Mutating an antibody Fv against a rubrerythrin-domain protein

A lysine stood in the middle of the binding site, on a helix with exposed leucines near it and a run of acidic residues just beyond. It belonged to the target, a rubrerythrin diiron-binding domain-containing protein from an Aerophobetes bacterium.

Target sequence: MTEKEKLLLALKSALDLEEDFIVKLVPIYQSLVRFSELSEKEKKYVENILSIMESDSVEHKRIVESLIKKIKMEEKDGYQEDAL

Starting Fv: VH: DVQLQESGPSLVKPSQTLSLTCSVTGDSISNDQWSWIRKFPGNRLEYMGFVYYSGFTYYNPSLKSRISITRDTSKNQYYLDLNSVTTEDTATYYCANTYLGYWGQGTLVTVSA VL: DIVLTQSPATLSVTPGNSVSLSCRASQSVIPFLHWYQQKSHESPRLLIKYEDFLESGIPSRFSGSGSGTDFTLSINSVETEDFGMYFCQQDRERNYTFGGGTKLEIK

A model of the two together, with the target as the first chain:
């Protein structure tokens, strides 16, 4: 595997992490909050925090996707493997 | 040289468990990601699942209740168990590391009464 | 699941001519789209990674490209050894999927 391919694979792993949080964990916590014995005020508070955390993960995903595109399109002449 | 070899029965009865072994030489299965893939009659390929270098697994959701992928790093082998098979599980089964382009030769498993 | 639709299902070509094989993804997988060849009685052989990275040992007559959700494998001047099945595969999202394949056969 080339160094560029290794980096693309590592960034893919980072995408998997953000997607696991968004797709798997947030819905689980939303369900736990919805069916909890918390007050409606407490439920809204926690749901707002979850929404903020989800938005942060969406932005992290966007940044990682941008890096993947940049690295994929990078020419060999401008890339030095020793710098990694 | 990295080599993968599938082994196990070529005939399994419906409702039984299909069990296959992948023997890996030339690389350690403690590194990278190691997969099971099958090819149905009619040339359709299905990625069944894989085991990460950490030991965690990912399974195709269509197989989730029936599939288990395990490994024995001391033998440098990893395994497929597919429970409750039907004739629709008849396929050629491959072990592979698709990131590195390594594939076993494949083994045809027929599910028939 | 990300569905990969390959077309045509069968492509007949005279050796020496050039061909293009299509793979369309149901959503963006860029750049996580790969191409395999499988000849009769052989295991799949990786040709191209990440849309257009030619795998070591693969002849330069093979090339790949992609735009949006549309991906192409091109074979310049097809040789008799090139006949067989060709599959695209995505690993952008776990539940990795393959396309349905294109059979390249002699005309």
């Amino acid at each position: 595997m080339t160094e560029k391919e290794k980096l693309l694979l590592a960034l893919k792993s980072a995408l998997d992490l953000e997607e696991d949080f968004i797709v798997k964990l947030v819905p689980i916590y939303q369900s736990l909050v919805r069916f909890s014995e918390l007050s409606e005020k407490e439920k809204k508070y926690v749901e707002n925090i979850l929404s903020i955390m989800e938005s942060d993960s969406v932005e992290h995903k966007r940044i990682v996707e941008s890096l993947i595109k940049k690295i994929k399109m990078e020419e060999k002449d401008g890339y030095q493997e020793d710098a990694l | 040289d990295v080599q993968l070899q599938e082994s196990g029965p070529s005939l399994v009865k419906p409702s039984q468990t299909l069990s296959l072994t992948c023997s890996v030489t030339g690389d350690s299965i403690s590194n990278d990601q190691w997969s099971w893939i099958r090819k149905f009659p009619g040339n359709r390929l299905e990625y069944m699942g894989f085991v990460y270098y950490s030991g965690f697994t990912y399974y195709n959701p269509s197989l989730k209740s029936r599939i288990s992928i395990t490994r024995d790093t001391s033998k440098n082998q990893y395994y497929l168990d597919l429970n409750s098979v039907t004739t629709e599980d008849t396929a050629t089964y491959y072990c592979a590391n698709t990131y590195l382009g390594y594939w076993g030769q494949g083994t045809l498993v027929t599910v028939s009464a | 699941d990300i569905v990969l639709t390959q077309s045509p299902a069968t492509l007949s070509v005279t050796p020496g001519n050039s061909v293009s094989l299509s793979c369309r993804a149901s959503q963006s997988v860029i750049p996580f789209l790969h191409w395999y060849q499988q000849k009769s009685h052989e295991s799949p052989r990786l040709l191209i990674k990440y849309e257009d990275f030619l795998e070591s040992g693969i002849p330069s007559r093979f090339s790949g490209s992609g735009s949006g959700t549309d991906f192409t494998l091109s074979i310049n001047s097809v040789e008799t050894e090139d006949f067989g099945m060709y599959f695209c595969q995505q690993d952008r999202e776990r539940n990795y999927t393959f396309g349905g394949g294109t059979k390249l056969e002699i005309k």

All complexes here were modeled, so every contact and binding outcome is a prediction, not a measurement. Binder residues are marked VH or VL, unmarked residues belong to the target, and numbering is sequential along each chain.

At the start, VL made most of the contacts, meeting the central Lys12, the acids from Asp16 to Asp20, and Ile68 and Lys72 farther along the chain. Each round mutated the incumbent, the best design so far.

1. VH Tyr99, which rested against Leu9, was mutated to Asp. Predicted binding after the mutation was stronger, and the variant became the incumbent. The aspartate still touched Leu9, while VL Lys49 lost its salt bridge to Glu5 and VL Tyr50 its backbone hydrogen bond to Lys72. These contacts did not explain the gain.

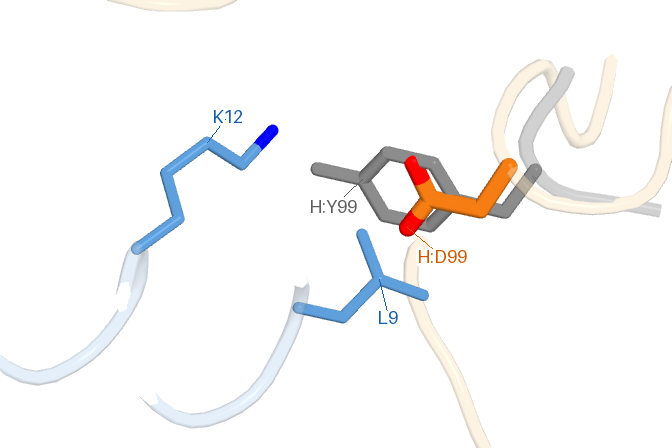
VH Tyr99 to Asp, with the old side chain gray, the new one orange, and target Leu9 and Lys12 blue. Dashes in these pictures mark polar contacts in a single prediction; the discussion ignores those that don't recur across predictions.

2. This round changed VH Asp99 to Asn, VL Glu51 to Asp, VL Phe53 to Tyr and VL Arg94 to Lys. The aspartate had touched Leu9, the glutamate had grazed Lys72, the phenylalanine had covered Lys4, Glu5 and Lys72, and the arginine had paired with Asp16 and Asp20. The model predicted impaired binding, so the incumbent stayed. VL Tyr53 added Leu8, but VL Asp51 made no steady contact and VL Lys94 kept only Asp20. Lysine's smaller charged tip may have spanned the two acids less well.

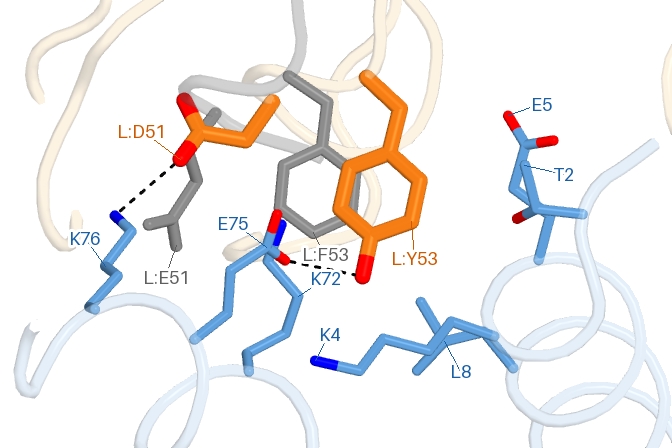
VL Phe53 to Tyr and VL Glu51 to Asp, near target Lys4, Glu5, Leu8 and Lys72.

3. VH Tyr52 to Arg and VH Tyr53 to Gln came with VL Phe53 to Tyr and VL Glu93 to Ser. Of the two VH tyrosines, only the first had a steady partner, Asp16; the phenylalanine lay on Lys4, Glu5 and Lys72, and the glutamate near Glu19. The set tended to leave predicted binding alone and was not kept. VL Tyr53 hydrogen-bonded to the Lys72 backbone, but VH Arg52 only brushed Asp16, and VL Arg94 lost its salt bridge there. Relief from repulsion at Glu19 possibly offset those losses.

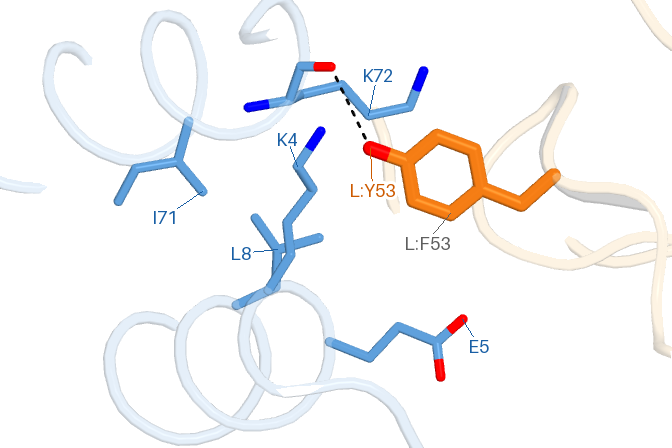
VL Phe53 to Tyr, beside target Lys4, Glu5 and Lys72.

4. Four VL mutations came together: Tyr50 to Val, Asp52 to Trp, Asp91 to Glu and Tyr96 to Gln. The first two residues had engaged Lys72, the tyrosine also covering Glu5 and Leu8, and the last two had bonded to Lys12. The variant's predicted binding fell far below the incumbent's. No reliable pose emerged, though disturbing the partners of both lysines was a plausible cause.

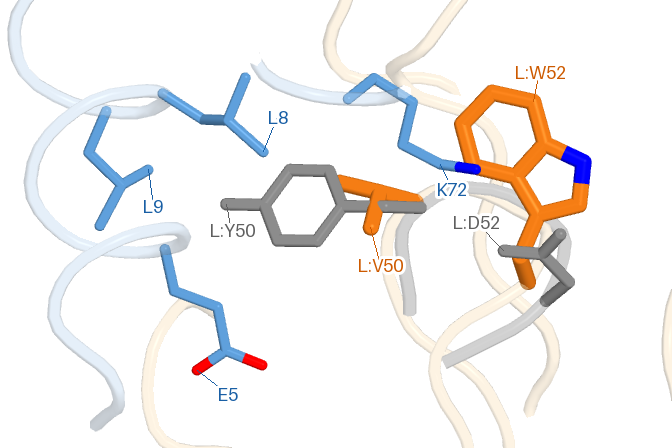
VL Tyr50 to Val and VL Asp52 to Trp, overlaid on the earlier pose with target Glu5, Leu8 and Lys72.

5. VL Phe32, packed against Lys12 and Ile68, was mutated to Trp. For predicted binding, this was highly detrimental. The model could not place the variant with confidence, suggesting that the space had little room for a larger ring.

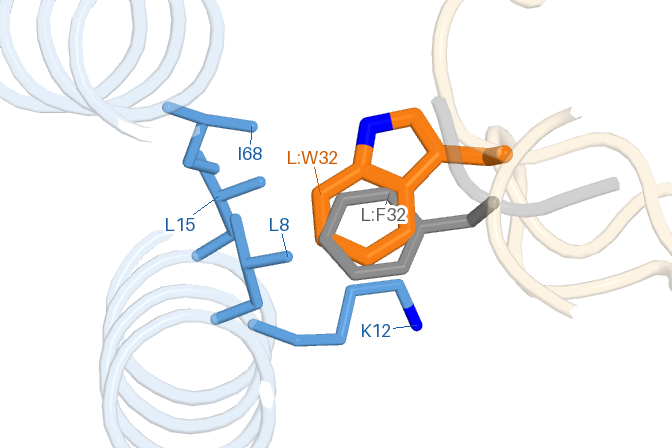
VL Phe32 to Trp, among target Leu8, Lys12, Leu15 and Ile68.

6. VL Arg92 to Lys altered a residue that lay on Leu15 and formed salt bridges with Glu19 and Glu65, close to Lys61. Computed binding afterward was much weaker, and the pose was uncertain. The charge was unchanged, so this incumbent probably relied on arginine's reach and broad tip to join both acids.

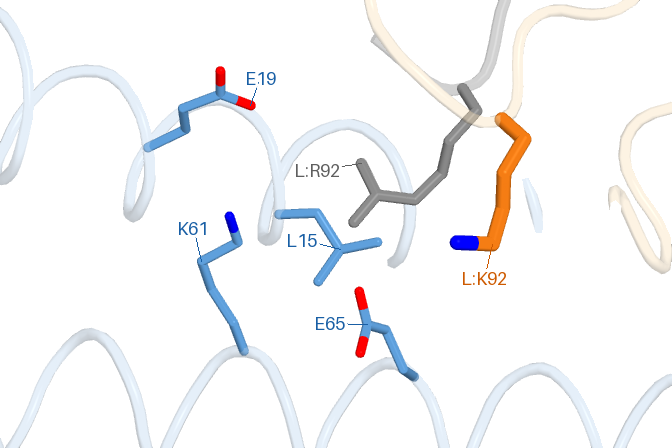
VL Arg92 to Lys, with target Leu15, Glu19, Lys61 and Glu65.

7. VH Asp99 went back to Tyr, alongside VL Asp91 to Leu, VL Arg92 to Gln and VL Arg94 to Lys. The VH residue had touched Leu9, and the VL trio had made salt bridges to Lys12, Asp16, Glu19, Asp20 and Glu65. The model reported severely impaired binding and no dependable pose. Removing two complementary charges from one loop likely contributed.

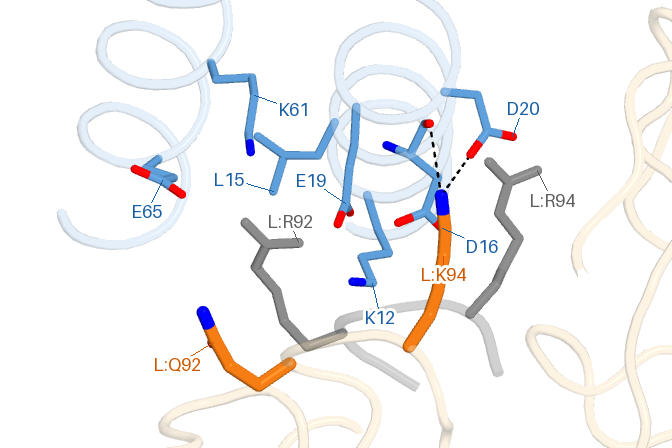
VL Arg94 to Lys and VL Arg92 to Gln, facing target Asp16, Glu19, Asp20 and Glu65.

8. The next mutations, all in VL, were Ile30 to Leu, Pro31 to Val, Phe53 to His and Glu93 to Gly. The isoleucine had lacked a steady partner, the proline had touched Ile68 and Lys72, the phenylalanine had covered Lys4, Glu5 and Lys72, and the glutamate had sat near Glu19. Together they improved predicted binding and were carried forward. VL Leu30 grazed Leu15 and Glu65, VL Val31 kept the proline's contacts, and VL His53 hydrogen-bonded to Glu5, Lys72 and Glu75. VL Gly93 bonded to Lys12 through its backbone. Taking an acid away from Glu19 may have helped, although no mutation was isolated.

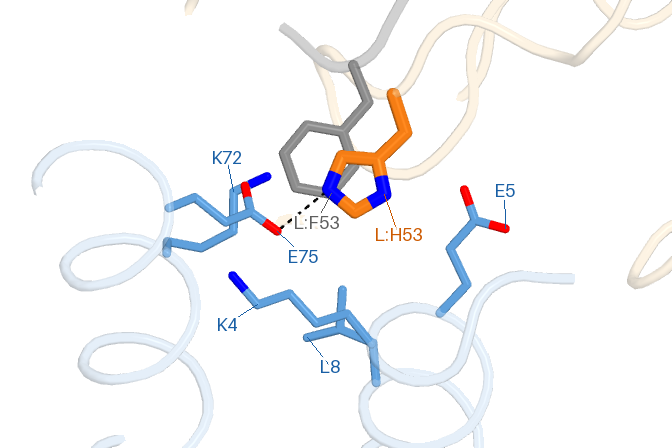
VL Phe53 to His, with target Glu5, Lys72 and Glu75.

9. VL His53, hydrogen-bonded to Glu5, Lys72 and Glu75, was returned to Phe. The variant's modeled binding roughly paralleled the incumbent's, and histidine stayed. Phenylalanine packed against Lys4, Glu5, Leu8 and Lys72, apparently a fair exchange for the hydrogen bonds. The previous gain therefore probably arose among the other three mutations.

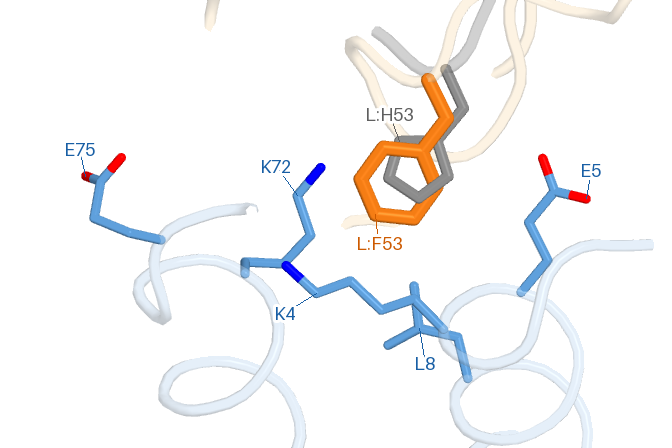
VL His53 to Phe, with target Lys4, Glu5, Leu8 and Lys72.

10. VH Asp99 to Glu joined VL Phe32 to Trp, VL Asp52 to Asn and VL Arg92 to Ile. Their respective partners had been Leu9; Lys12 and Ile68; Lys72; and Glu19 and Glu65. As far as predicted binding went, the set was very harmful, leaving no trustworthy pose. The tryptophan had already been costly alone, and removing salt-bridging charges may have added to the damage.

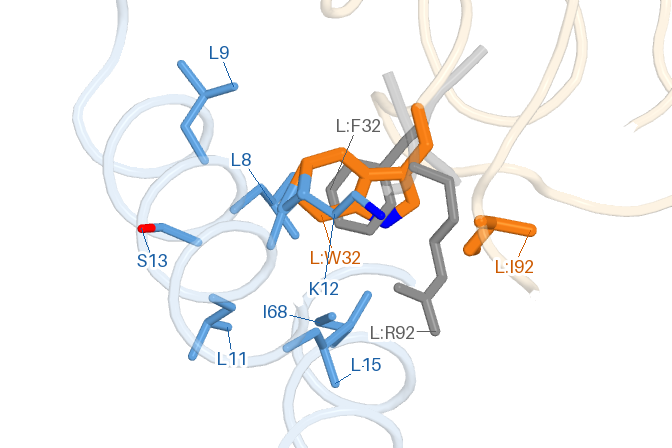
VL Phe32 to Trp and VL Arg92 to Ile, near target Lys12, Leu15 and Ile68.

11. VH Leu100, which leaned on Met1, was mutated to Met. Expected binding was about the same, so leucine remained. The new side chain only skimmed Met1, hinting that close packing at the target's terminus mattered little.

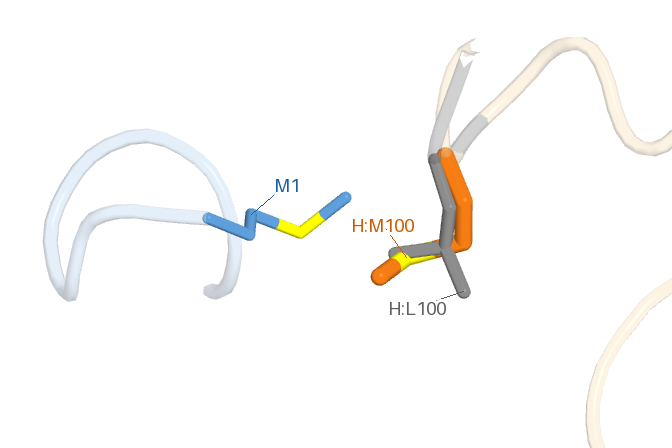
VH Leu100 to Met, beside target Met1.

12. In VL, Leu30 went to Asp, Asp52 to Gly, Arg94 to Tyr and Tyr96 to Met. In that order, they had grazed Leu15 and Glu65, paired with Lys72, engaged Asp16 and Asp20, and rested on Lys12. The model indicated greatly impaired binding without settling on a pose. Lost salt bridges and a new acid near Glu65 were possible causes.

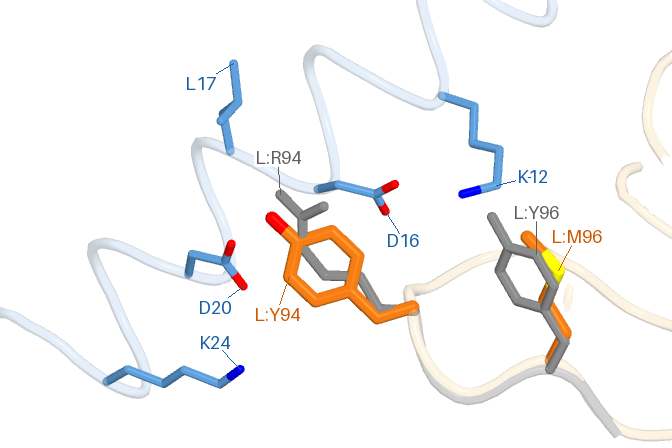
VL Arg94 to Tyr and VL Tyr96 to Met, overlaid on the earlier pose with target Lys12, Asp16 and Asp20.

13. VL His53 to Gln replaced the ring that bonded to Glu5, Lys72 and Glu75. This mutation worsened predicted binding and was dropped. Glutamine made only glancing contact with those residues, Lys4 and Leu8. Since phenylalanine had served about as well as histidine, a flat ring seemed to matter more here than polarity.

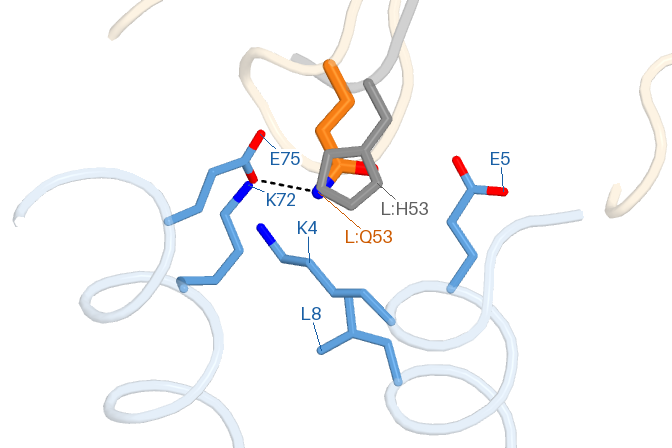
VL His53 to Gln, near target Glu5, Lys72 and Glu75.

14. VH Ser54 to Thr accompanied VL His53 to Phe, VL Arg92 to Lys and VL Tyr96 to Thr. The serine had no steady contact; the histidine had held Glu5, Lys72 and Glu75, the arginine Glu19 and Glu65, and the tyrosine Lys12. The variant underperformed the incumbent in predicted binding. VL Phe53 lay on Lys4, Glu5 and Leu8, but neither VL Lys92 nor VL Thr96 kept a partner, which likely accounted for the decline.

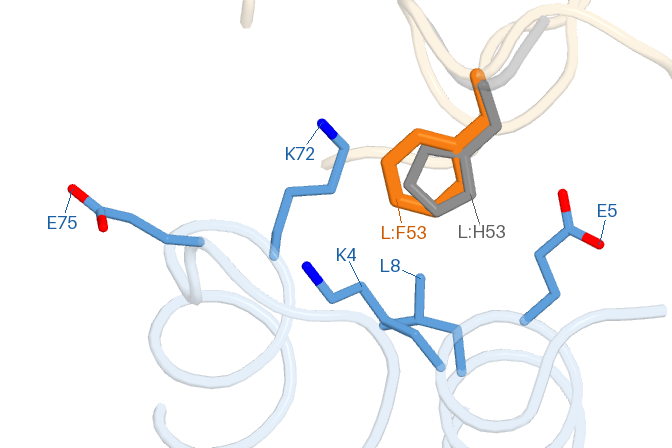
VL His53 to Phe, beside target Lys4, Glu5 and Leu8.

15. The mutations, again in VL, were Leu30 to Ile, Tyr50 to Phe, Asp52 to Ile and Gly93 to Leu. The leucine had brushed Leu15 and Glu65, the tyrosine and aspartate had bonded to Lys72, and the glycine to Lys12. For computed binding, the combination was strongly detrimental. VL Ile30 packed against Glu65 and Ile68, VL Phe50 reached Leu9, and VL Ile52 met Glu75, but those bonds to the lysines were gone. Nonpolar contact apparently could not replace them.

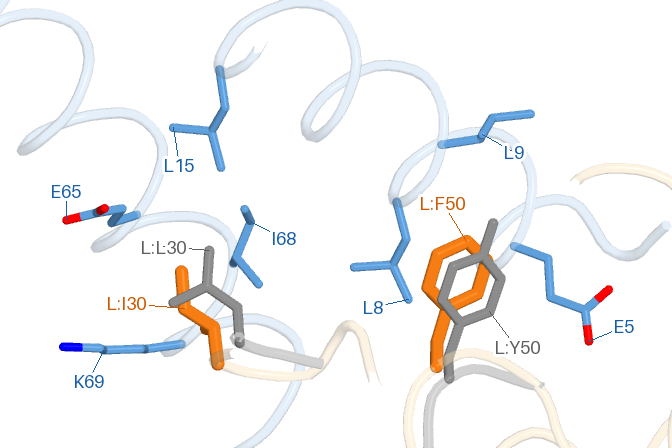
VL Tyr50 to Phe and VL Leu30 to Ile, with target Leu8, Leu9, Glu65 and Ile68.

16. Another VL set changed Phe32 to Asn, Asp52 to Gly, Arg92 to Lys and Arg94 to Glu. The ring had covered Lys12 and Ile68, the aspartate had paired with Lys72, and the arginines with Glu19, Glu65 and Asp20. Predicted binding was far weaker, with no reliable placement. Losing the ring and bringing an acid toward Asp16 and Asp20 could both have hurt.

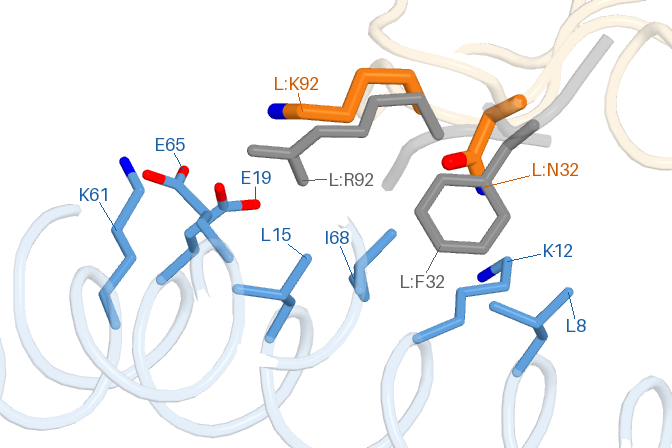
VL Phe32 to Asn and VL Arg92 to Lys, overlaid on the earlier pose with target Lys12, Glu19, Glu65 and Ile68.

17. VH Tyr52 to Arg was combined with VL Glu55 to Gln, VL Arg92 to Lys and VL Arg94 to His. The tyrosine now lacked a steady partner, the glutamate sat near Glu5, and the arginines paired with Glu19, Glu65 and Asp20. The model predicted improved binding, making this variant the incumbent. VH Arg52 formed salt bridges with Asp16 and Asp20, VL His94 bonded to Glu19 and touched Val23, and VL Gln55 replaced a repulsion with a hydrogen bond to Glu5. VH Phe56 gained Asp20, Lys24 and Leu25, although VL Lys92 merely grazed Glu65 and backbone bonds to Lys12 were lost. New partners for the acids may explain why the lysine, so costly alone, was tolerated here.

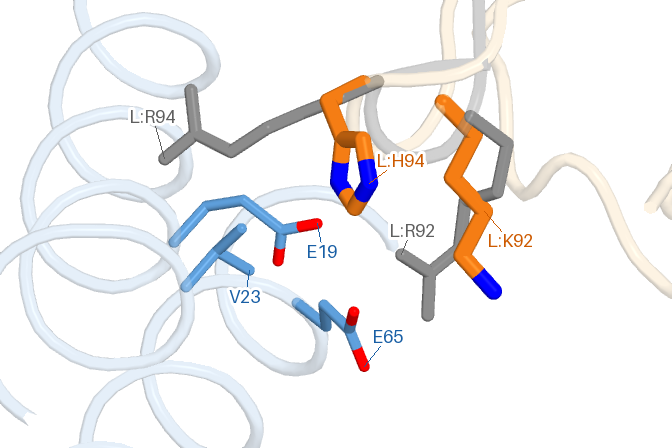
VL Arg94 to His and VL Arg92 to Lys, with the old binder overlaid on the new pose near target Glu19, Val23 and Glu65.

18. VH Phe56 to Ala, VH Tyr58 to Ala and VH Leu100 to Val came with VL Phe32 to Leu. The VH rings had together engaged Asp20 and Val23 through Leu25, the leucine Met1, and the VL ring Lys12, Leu15 and Ile68. The set sharply worsened predicted binding and was dropped. Neither alanine held a contact, the valine scarcely reached Met1, and VL Leu32 retained only Lys12. The smaller side chains probably gave up too much packing.

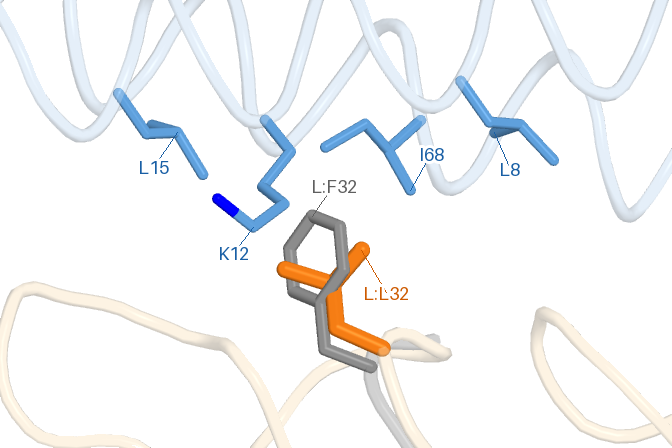
VL Phe32 to Leu, among target Lys12, Leu15 and Ile68.

The best design was that of round 17, predicted to bind far better than the start. It carried Arg52 and Asp99 in VH, and Leu30, Val31, His53, Gln55, Lys92, Gly93 and His94 in VL.

Final Fv: VH: DVQLQESGPSLVKPSQTLSLTCSVTGDSISNDQWSWIRKFPGNRLEYMGFVRYSGFTYYNPSLKSRISITRDTSKNQYYLDLNSVTTEDTATYYCANTDLGYWGQGTLVTVSA VL: DIVLTQSPATLSVTPGNSVSLSCRASQSVLVFLHWYQQKSHESPRLLIKYEDHLQSGIPSRFSGSGSGTDFTLSINSVETEDFGMYFCQQDKGHNYTFGGGTKLEIK

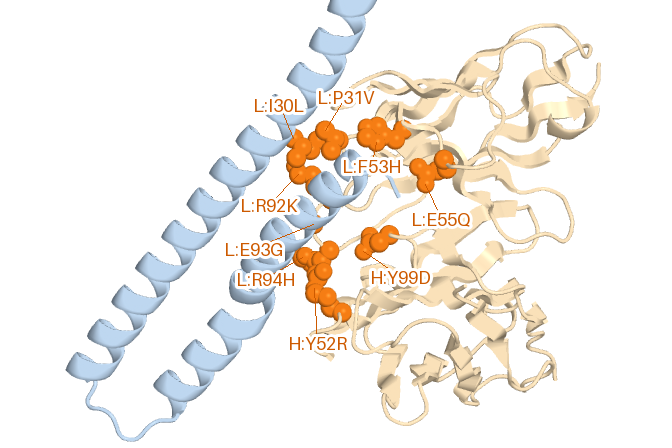
The whole final complex, with the target pale blue, the binder pale orange, and side chains differing from the start as orange spheres.

For this target, the predictions favored aromatic packing surrounded by complementary polar groups. Over Lys12 and Ile68, they preferred VL Phe32 to the bulkier tryptophan; near Glu5 and Lys72, they preferred histidine or phenylalanine to glutamine at VL position 53. Aspartate also outdid tyrosine at VH position 99, for unclear reasons.

Grouped mutations gave less certain guidance. They favored keeping VL Asp91 and VL Tyr96 beside Lys12, VL Tyr50 and VL Asp52 beside Lys72, and the rings of VH Phe56 and VH Tyr58 around Lys24. Asp16, Glu19 and Asp20 were best met by positive charges or hydrogen-bond donors, either VL Arg92 with VL Arg94 or VH Arg52 with VL His94. The predictions leaned toward neutral residues at VL positions 55 and 93, which faced acids, and against trimming interface rings or removing a salt bridge without supplying another partner.